Q: The target is a Selenomonas peptidase S26 domain-containing protein, possibly just one domain: MRITRRFYIWSALWLYVFLVVNPLHLQMPTLIYMNTTASLPIGLYLAIPGFAVRDGDIVAYEQDEDVMETVRHNGWLPNDADPAFIKYAAIEGGFYEVDPDLRFSVNGKLIGYAMTGDGKGHTMTPRCGFYEIEQGQFLPYTYAARSYDGRYTGTISTDRIYSRVIPLLTK

The starting nanobody is: QVQLVESGGGLVQSGDSLRLSCTASGRTFSPDAMGWYRQAPGKRRELVADILYDGDAGYADSVKGRFTISRDNTKDTVYLQMNSLKPEDTAVYYCNAQDYREEENYWGKGTQVTVSS

Here is the predicted structure of the unmutated complex.
């Protein structure tokens, strides 16, 4: 009993020291992502790194800095926030469109409507047109009406994807 | 099969109030979001207001301060209280419900609101 408990205590201590010191200089990938916005079900998402992103998968990604500048300027996020974004991804070989009636579609499926303002005095500019998703790019989108996604910002480099994620504990 | 049934539309005069309601039926879970869109003749369909399951509401600039959205999660019903109506509010008002798990948007058939001078 004492030997077993002491073994677990020592193992936990060395695991903690190993993680803090990181003597092998390992990159520790994030395994759990939190979605706090209503654009997807709020909750926890499990990272599944090393799996190829397929069309319509949910991804955690780093937003482009020029988009983040707009997000912070409009007060949609705190100025010191730099969260991973969680959205569906349409992949290369697909299409997206915002037509003159502001209908937003991805691969021919109507996703929703783009807006010209956020209801708080900030202008949003729909990316009107028909676009193909090029190699090395993905289009972030959700079904939520207030999603600030590819209908305004277009595609993002796939290099910015941290991981494909799946819902773990969501509302 | 999910159905959205709007009610409360009609003809009113400028400055009047009107209350729209929309009930979602035929599903096992409450919608994650419900809301109202409108489309005037020759105009684009636009978001008027939406409300999340927890009561977080958003409004278009053109209606902010005059319209109030609310929902009753026990009845899966969304309401739009429209005060100080103007002729430019004349449109067909469409109910919308969103189900994030099924990745679906549901739309009502619309209800006409006409505001005369």
């Amino acid at each position: 009993m004492r030997i077993t408990r002491r073994f677990y205590i020592w193992s936990a201590l060395w695991l903690y020291v190993f993680l803090v010191v990181n003597p092998l200089h390992l990159q520790m990938p994030t395994l759990i992502y939190m979605n706090t916005t209503a654009s997807l079900p709020i909750g926890l998402y499990l990272a599944i790194p090393g799996f190829a992103v397929r069309d319509g998968d949910i991804v955690a990604y780093e937003q482009d800095e020029d988009v983040m500048e707009t997000v912070r300027h409009n007060g949609w996020l705190p100025n010191d926030a730099d969260p991973a974004f969680i959205k569906y991804a349409a992949i290369e070989g697909g299409f997206y469109e915002v037509d003159p009636d502001l209908r937003f579609s991805v691969n021919g499926k109507l996703i929703g409507y783009a807006m010209t303002g956020d209801g708080k005095g900030h202008t949003m500019t729909p990316r009107c047109g028909f676009y193909e998703i090029e190699q090395g790019q993905f289009l972030p989108y959700t079904y939520a009406a207030r999603s600030y996604d590819g209908r305004y910002t277009g595609t993002i480099s796939t290099d910015r994807i941290y991981s494909r994620v799946i819902p773990l504990l969501t509302k | 099969q999910v159905q959205l049934v709007e009610s409360g539309g009609g003809l009113v005069q400028s400055g009047d109030s009107l209350r729209l309601s929309c009930t979602a039926s035929g599903r096992t879970f409450s919608p994650d979001a419900m809301g109202w869109y409108r489309q005037a003749p020759g105009k684009r369909r636009e978001l008027v207001a939406d409300i999340l399951y927890d009561g977080d509401a958003g409004y278009a600039d053109s209606v902010k301060g005059r319209f109030t959205i609310s929902r009753d999660n026990t009845k899966d019903t969304v309401y739009l209280q429209m005060n100080s109506l103007k002729p430019e509010d004349t449109a067909v008002y469409y109910c919308n419900a969103q189900d994030y798990r099924e990745e679906e948007n549901y739309w009502g058939k619309g209800t006409q609101v006409t505001v005369s001078s």

How does it sit?

A: It has no reliably predicted placement. Every structure and change in binding here comes from computation, not measurement. Numbering runs sequentially along each chain, not by an antibody scheme.

Q: The first step makes Y100->D and R101->A in the binder's CDR3, where contacts are unknown. Is binding improved, impaired or maintained?

A: Likely impaired, so the starting design remains the incumbent, the best so far. No dependable pose emerges to explain why.

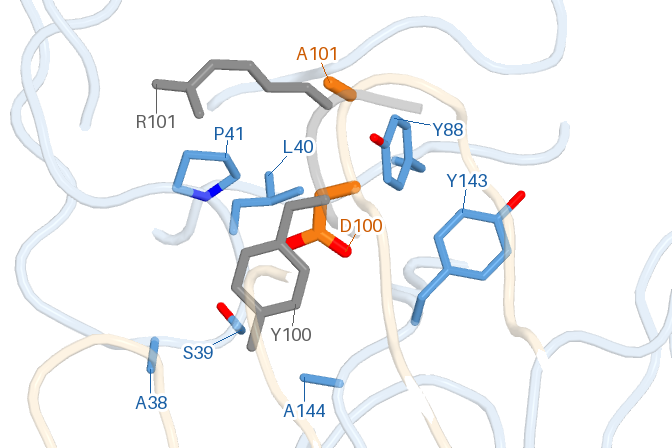
Y100->D and R101->A near target P41, Y88 and Y143, with old side chains gray, new ones orange and target residues blue. Each close-up shows one of several predicted models, with close polar atoms joined by dashes; the text goes by what most predictions agree on, which may be fewer bonds.

Q: Does A57->P, in the equally unplaced CDR2, gain or lose affinity?

A: Neither; predicted affinity is conserved. Placement remains uncertain, and the substitution is dropped.

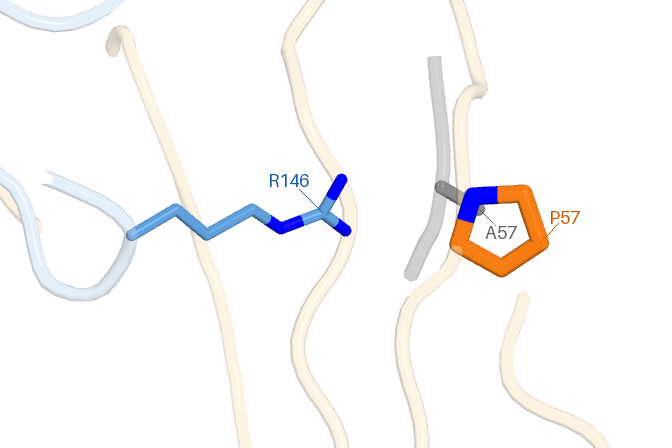
A57->P near target R146.

Q: Is Y100->M predicted to improve on the incumbent?

A: No, roughly equal. The methionine rests against target P41 but is not kept.

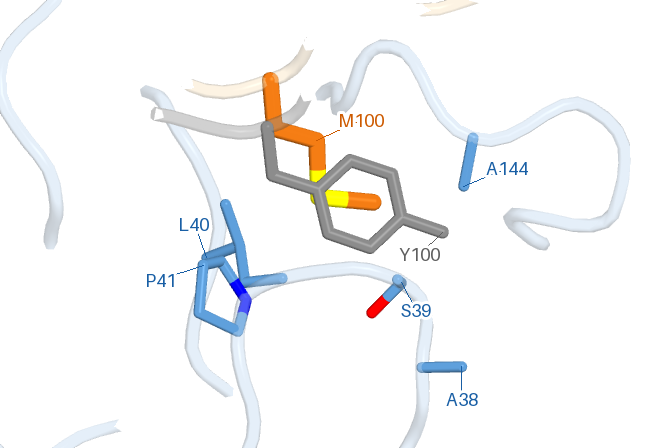
Y100->M near target A38 to P41 and A144.

Q: With L52->W and A57->Y in CDR2, is binding tightened or loosened?

A: Loosened, by the look of the prediction. There is no trustworthy pose, and neither substitution can be singled out.

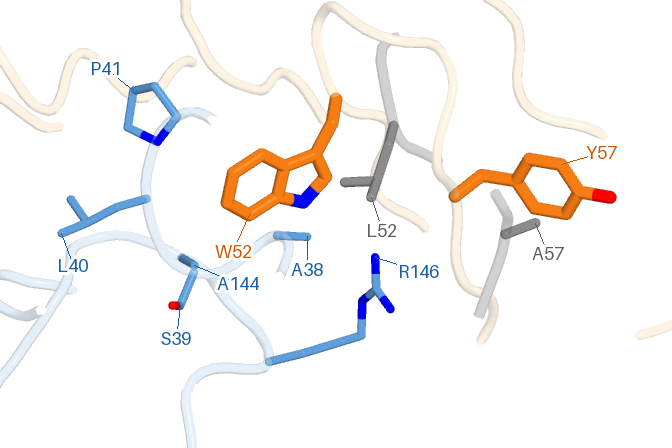
L52->W and A57->Y near target P41, A144 and R146.

Q: What is the predicted consequence of D50->W in CDR2 with E103->V in CDR3?

A: Decline. The binder is still unplaced, so contacts offer no explanation.

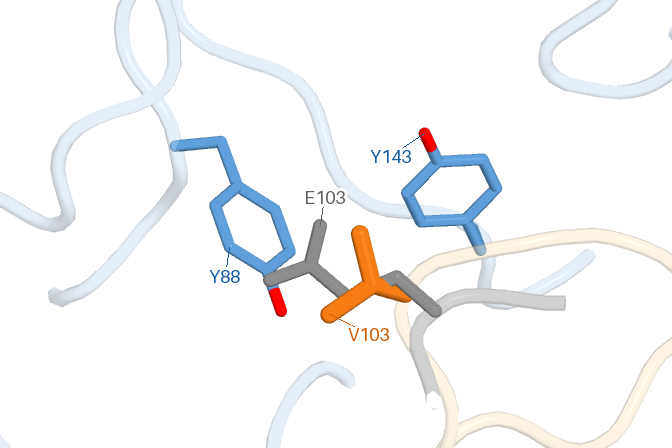
E103->V near target Y88 and Y143.

Q: Suppose CDR3 carries Q98->V. Is the binder poorer?

A: No, it is predicted to be better, and becomes the incumbent. V98 lies against target Y143, where nonpolar contact with the ring may help settle the loop.

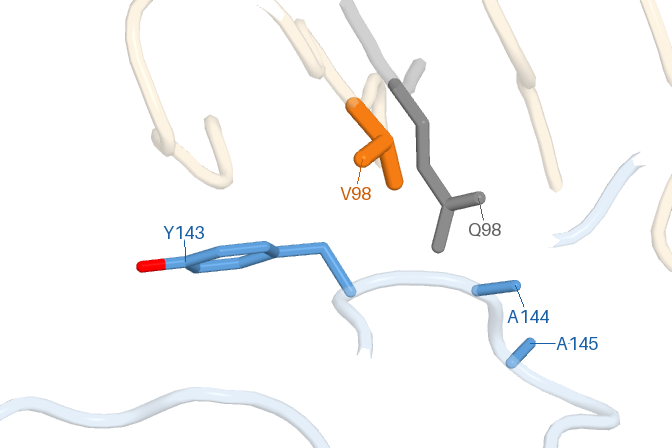
Q98->V near target Y143, A144 and A145.

Q: Binder N105, in CDR3, now hydrogen-bonds to the backbone of target I111. Does N105->K improve, impair or maintain binding?

A: It likely impairs it greatly, and the pose becomes uncertain. A long, positive side chain may fit poorly beside that strand.

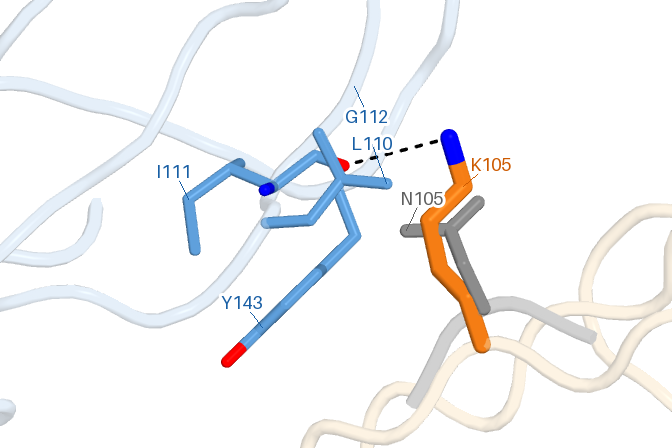
N105->K near target I111, G112 and Y143.

Q: Binder V98 touches target Y143. Binder Y100 lies against target S39, L40 and P41, hydrogen-bonds to A38's backbone, and bonds through its own backbone to Y88. Does V98->E with Y100->W gain or lose affinity?

A: It gains predicted affinity, and both are kept. E98 meets target A144 and hydrogen-bonds to A145's backbone, while W100 covers target A38, L40, P41 and A144. Other contacts shift: binder L52 reaches target R146, and binder L47 leaves target A145. The broader ring may suit this largely nonpolar patch, but the credit cannot be divided.

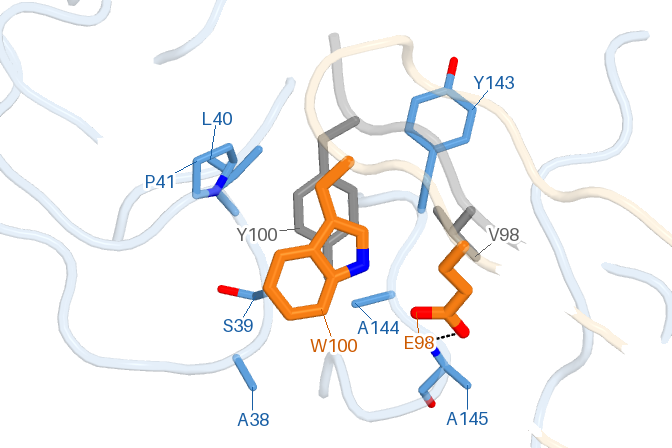
V98->E and Y100->W near target A38 to P41 and Y143 to A145.

Q: Binder Y59, in CDR2, only grazes target G119. Is Y59->R a predicted improvement?

A: No, about level, so Y59 stays. Arginine makes the same marginal contact, suggesting little depends on it.

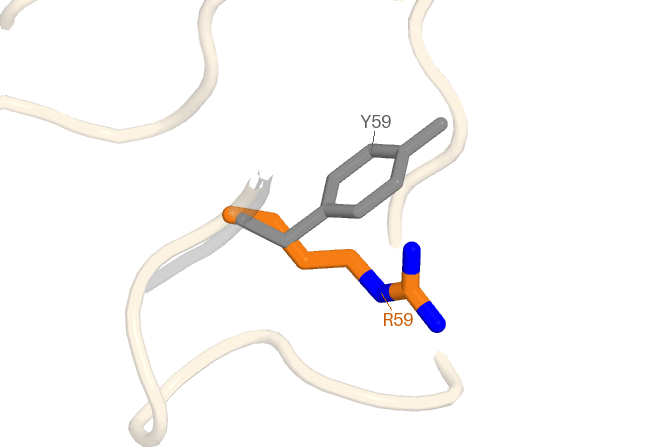
Y59->R, with no target residue close enough to draw.

Q: Binder E103 lies against target Y88 and Y143, hydrogen-bonding to Y88 and, through its own backbone, to K109. Does E103->V tighten or loosen binding?

A: It loosens it sharply in the prediction. Valine still touches both tyrosines but loses both bonds, so a short, branched side chain seems inadequate here.

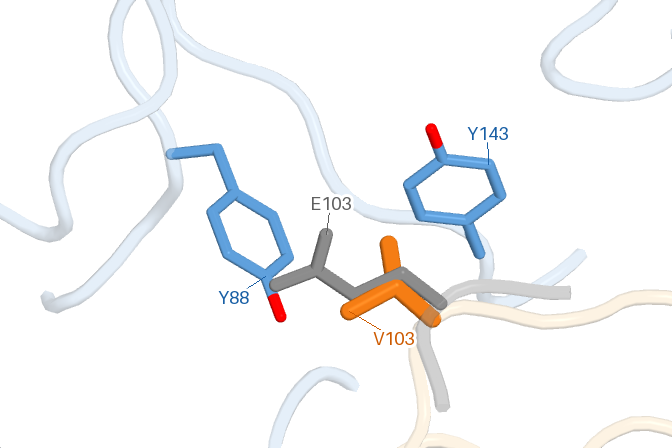
E103->V near target Y88 and Y143.

Q: Binder E98 contacts target A144 and bonds to A145's backbone. What is expected of E98->R?

A: Decline, and a steep one, with no reliable pose left. Arginine is longer and cannot accept a backbone hydrogen bond as glutamate can. Since valine works without that bond, size or positive charge is the likelier problem.

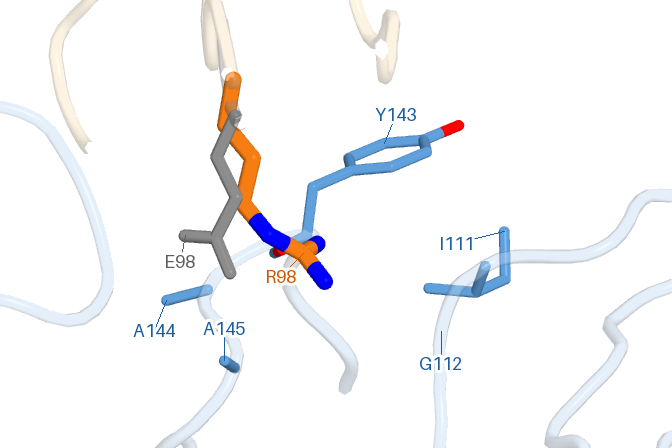
E98->R near target Y143, A144 and A145.

Q: Binder G58, in CDR2, just brushes target R146. Would G58->F make a poorer binder?

A: No, a better one by prediction, and the new incumbent. The ring contacts target M115, D118, G119 and R146, plausibly filling space that glycine leaves empty.

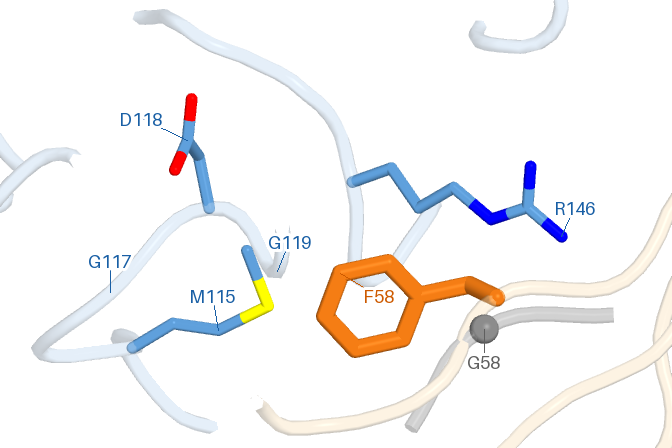
G58->F near target M115, D118, G119 and R146.

Q: Binder F58 has those contacts, while D32 in CDR1 shows no consistent partner. Does D32->E with F58->L improve, impair or maintain binding?

A: Likely maintains; the incumbent stays. E32 finds no steady partner, and L58 retains only target R146. Covering that arginine may be the useful part, though the paired change leaves doubt.

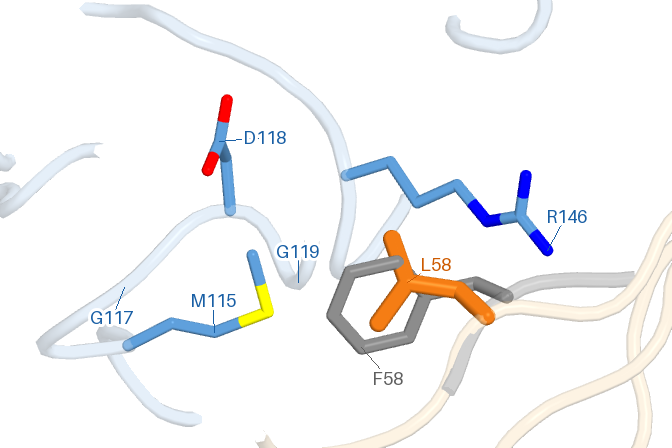
F58->L near target M115 and R146.

Q: Binder N105 now hydrogen-bonds to the backbones of target I111 and Y143. Does N105->V gain or lose affinity?

A: Neither, as modelled, so N105 stays. Valine leans on target Y143, while those bonds and binder E104's salt bridge to target K109 disappear. Packing may compensate, which suggests lysine's trouble is length or charge rather than lost bonds.

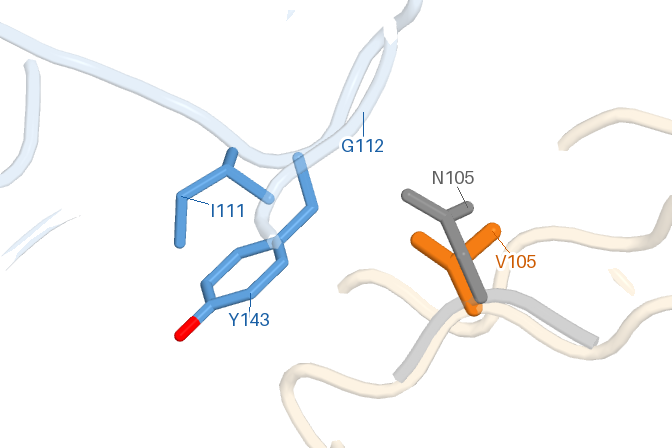
N105->V near target I111, G112 and Y143.

Q: Binder D99 has no lasting contact, and E103 still engages target Y88, Y143 and K109. Is D99->S with E103->R a predicted improvement?

A: Yes, and both carry forward. S99 has no regular partner either. R103 keeps the tyrosine packing and the backbone bond to target K109, trading the Y88 hydrogen bond for one to target G56's backbone. A long, polar side chain may matter more than charge sign, although S99 could contribute indirectly.

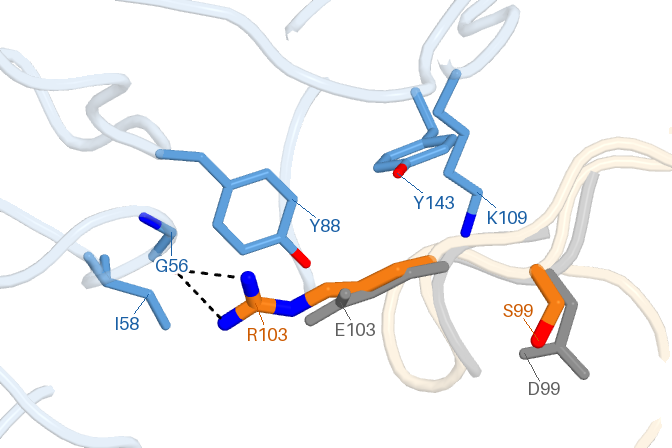
D99->S and E103->R near target G56, Y88, K109 and Y143.

Q: In CDR1, S30 skims target K171 and P31 has no persistent contact. With S30->E and P31->W, is binding tightened or loosened?

A: Loosened, going by the prediction. E30 makes no stable contact, W31 meets target K171, binder Y53 reaches target I42, and binder R103's backbone bonds to target Y143. These added contacts do not explain the decline.

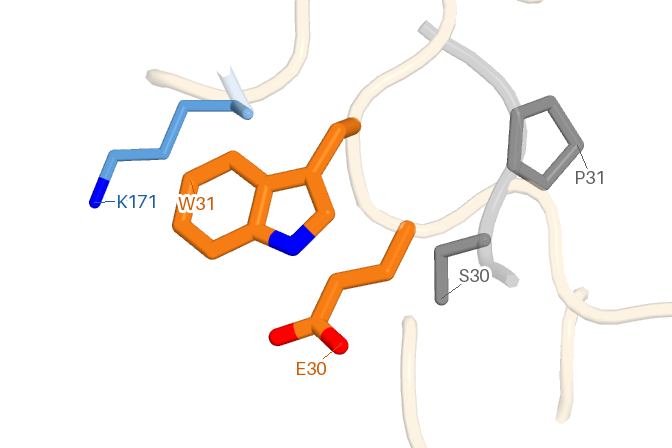
S30->E and P31->W near target K171, with the old binder laid onto the new pose.

Q: Binder D50 forms a salt bridge with target R146, and binder W100 covers target A38 to P41 and A144. A verdict on the predicted effect of D50->I with W100->Y?

A: Decline. Y100 keeps tryptophan's contacts and adds a bond to target A38's backbone. I50 scarcely reaches target A145 and R146, and binder L52 and D56 also lose contacts with that arginine. Disruption around it is a plausible cause, but neither substitution is tested alone.

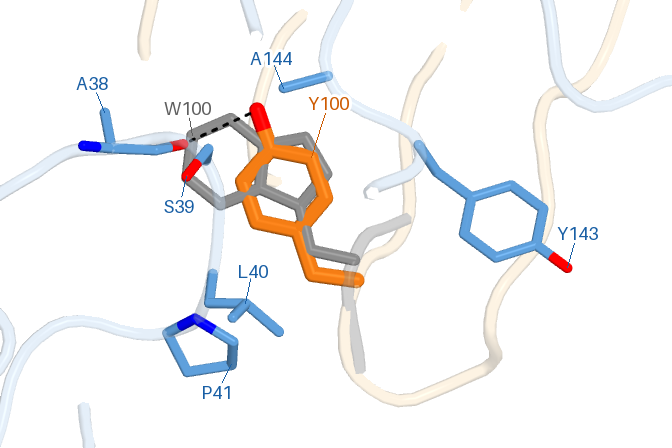
W100->Y near target A38 to P41 and A144.

Q: Binder R101 hydrogen-bonds to target T170, and binder R103 engages target G56, Y88, K109 and Y143. Would R101->P with R103->F make a poorer binder?

A: Yes, a much poorer one by prediction, with no dependable pose. Both side chains lose their hydrogen-bonding groups, and proline may distort the loop; either substitution could be responsible.

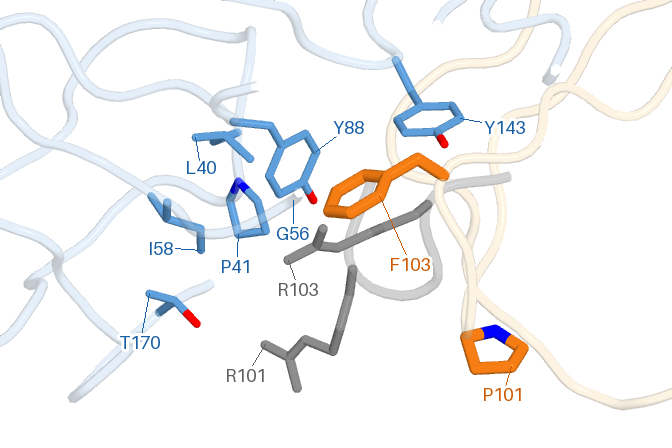
R101->P and R103->F near target G56, Y88, Y143 and T170, with the variant laid onto the earlier pose.

Q: Which design comes out best overall?

A: The incumbent carrying G58->F, Q98->E, D99->S, Y100->W and E103->R, which has a confidently modelled interface and is predicted to bind far better than the start.

Its sequence is: QVQLVESGGGLVQSGDSLRLSCTASGRTFSPDAMGWYRQAPGKRRELVADILYDGDAFYADSVKGRFTISRDNTKDTVYLQMNSLKPEDTAVYYCNAESWRERENYWGKGTQVTVSS

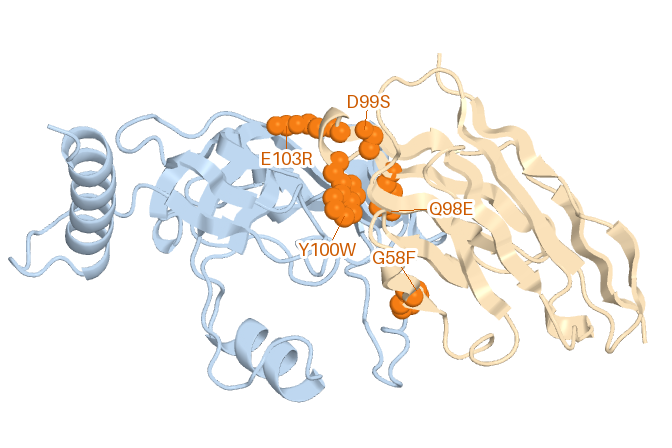
The final complex, with the target pale blue, the binder pale orange and side chains that differ from the start as orange spheres.

Q: What does this target want from a binder?

A: In CDR3, the predictions favor glutamate at 98 beside target A145's backbone, together with tryptophan at 100 over the patch around target P41. At 103 they favor a long, polar side chain across target Y88 and Y143, with binder R101 retained for target T170.

In CDR2, they favor surrounding target R146 with acidic D50 and D56 and nonpolar L52 and F58, though leucine may serve at 58. Framework Y37, R45 and W107 lie against target Y113, but their importance is untested.

The predictions argue against arginine at 98, lysine at 105 and valine at 103. Less conclusively, because the substitutions come in pairs, they also disfavor nonpolar replacements for binder D50 and R101.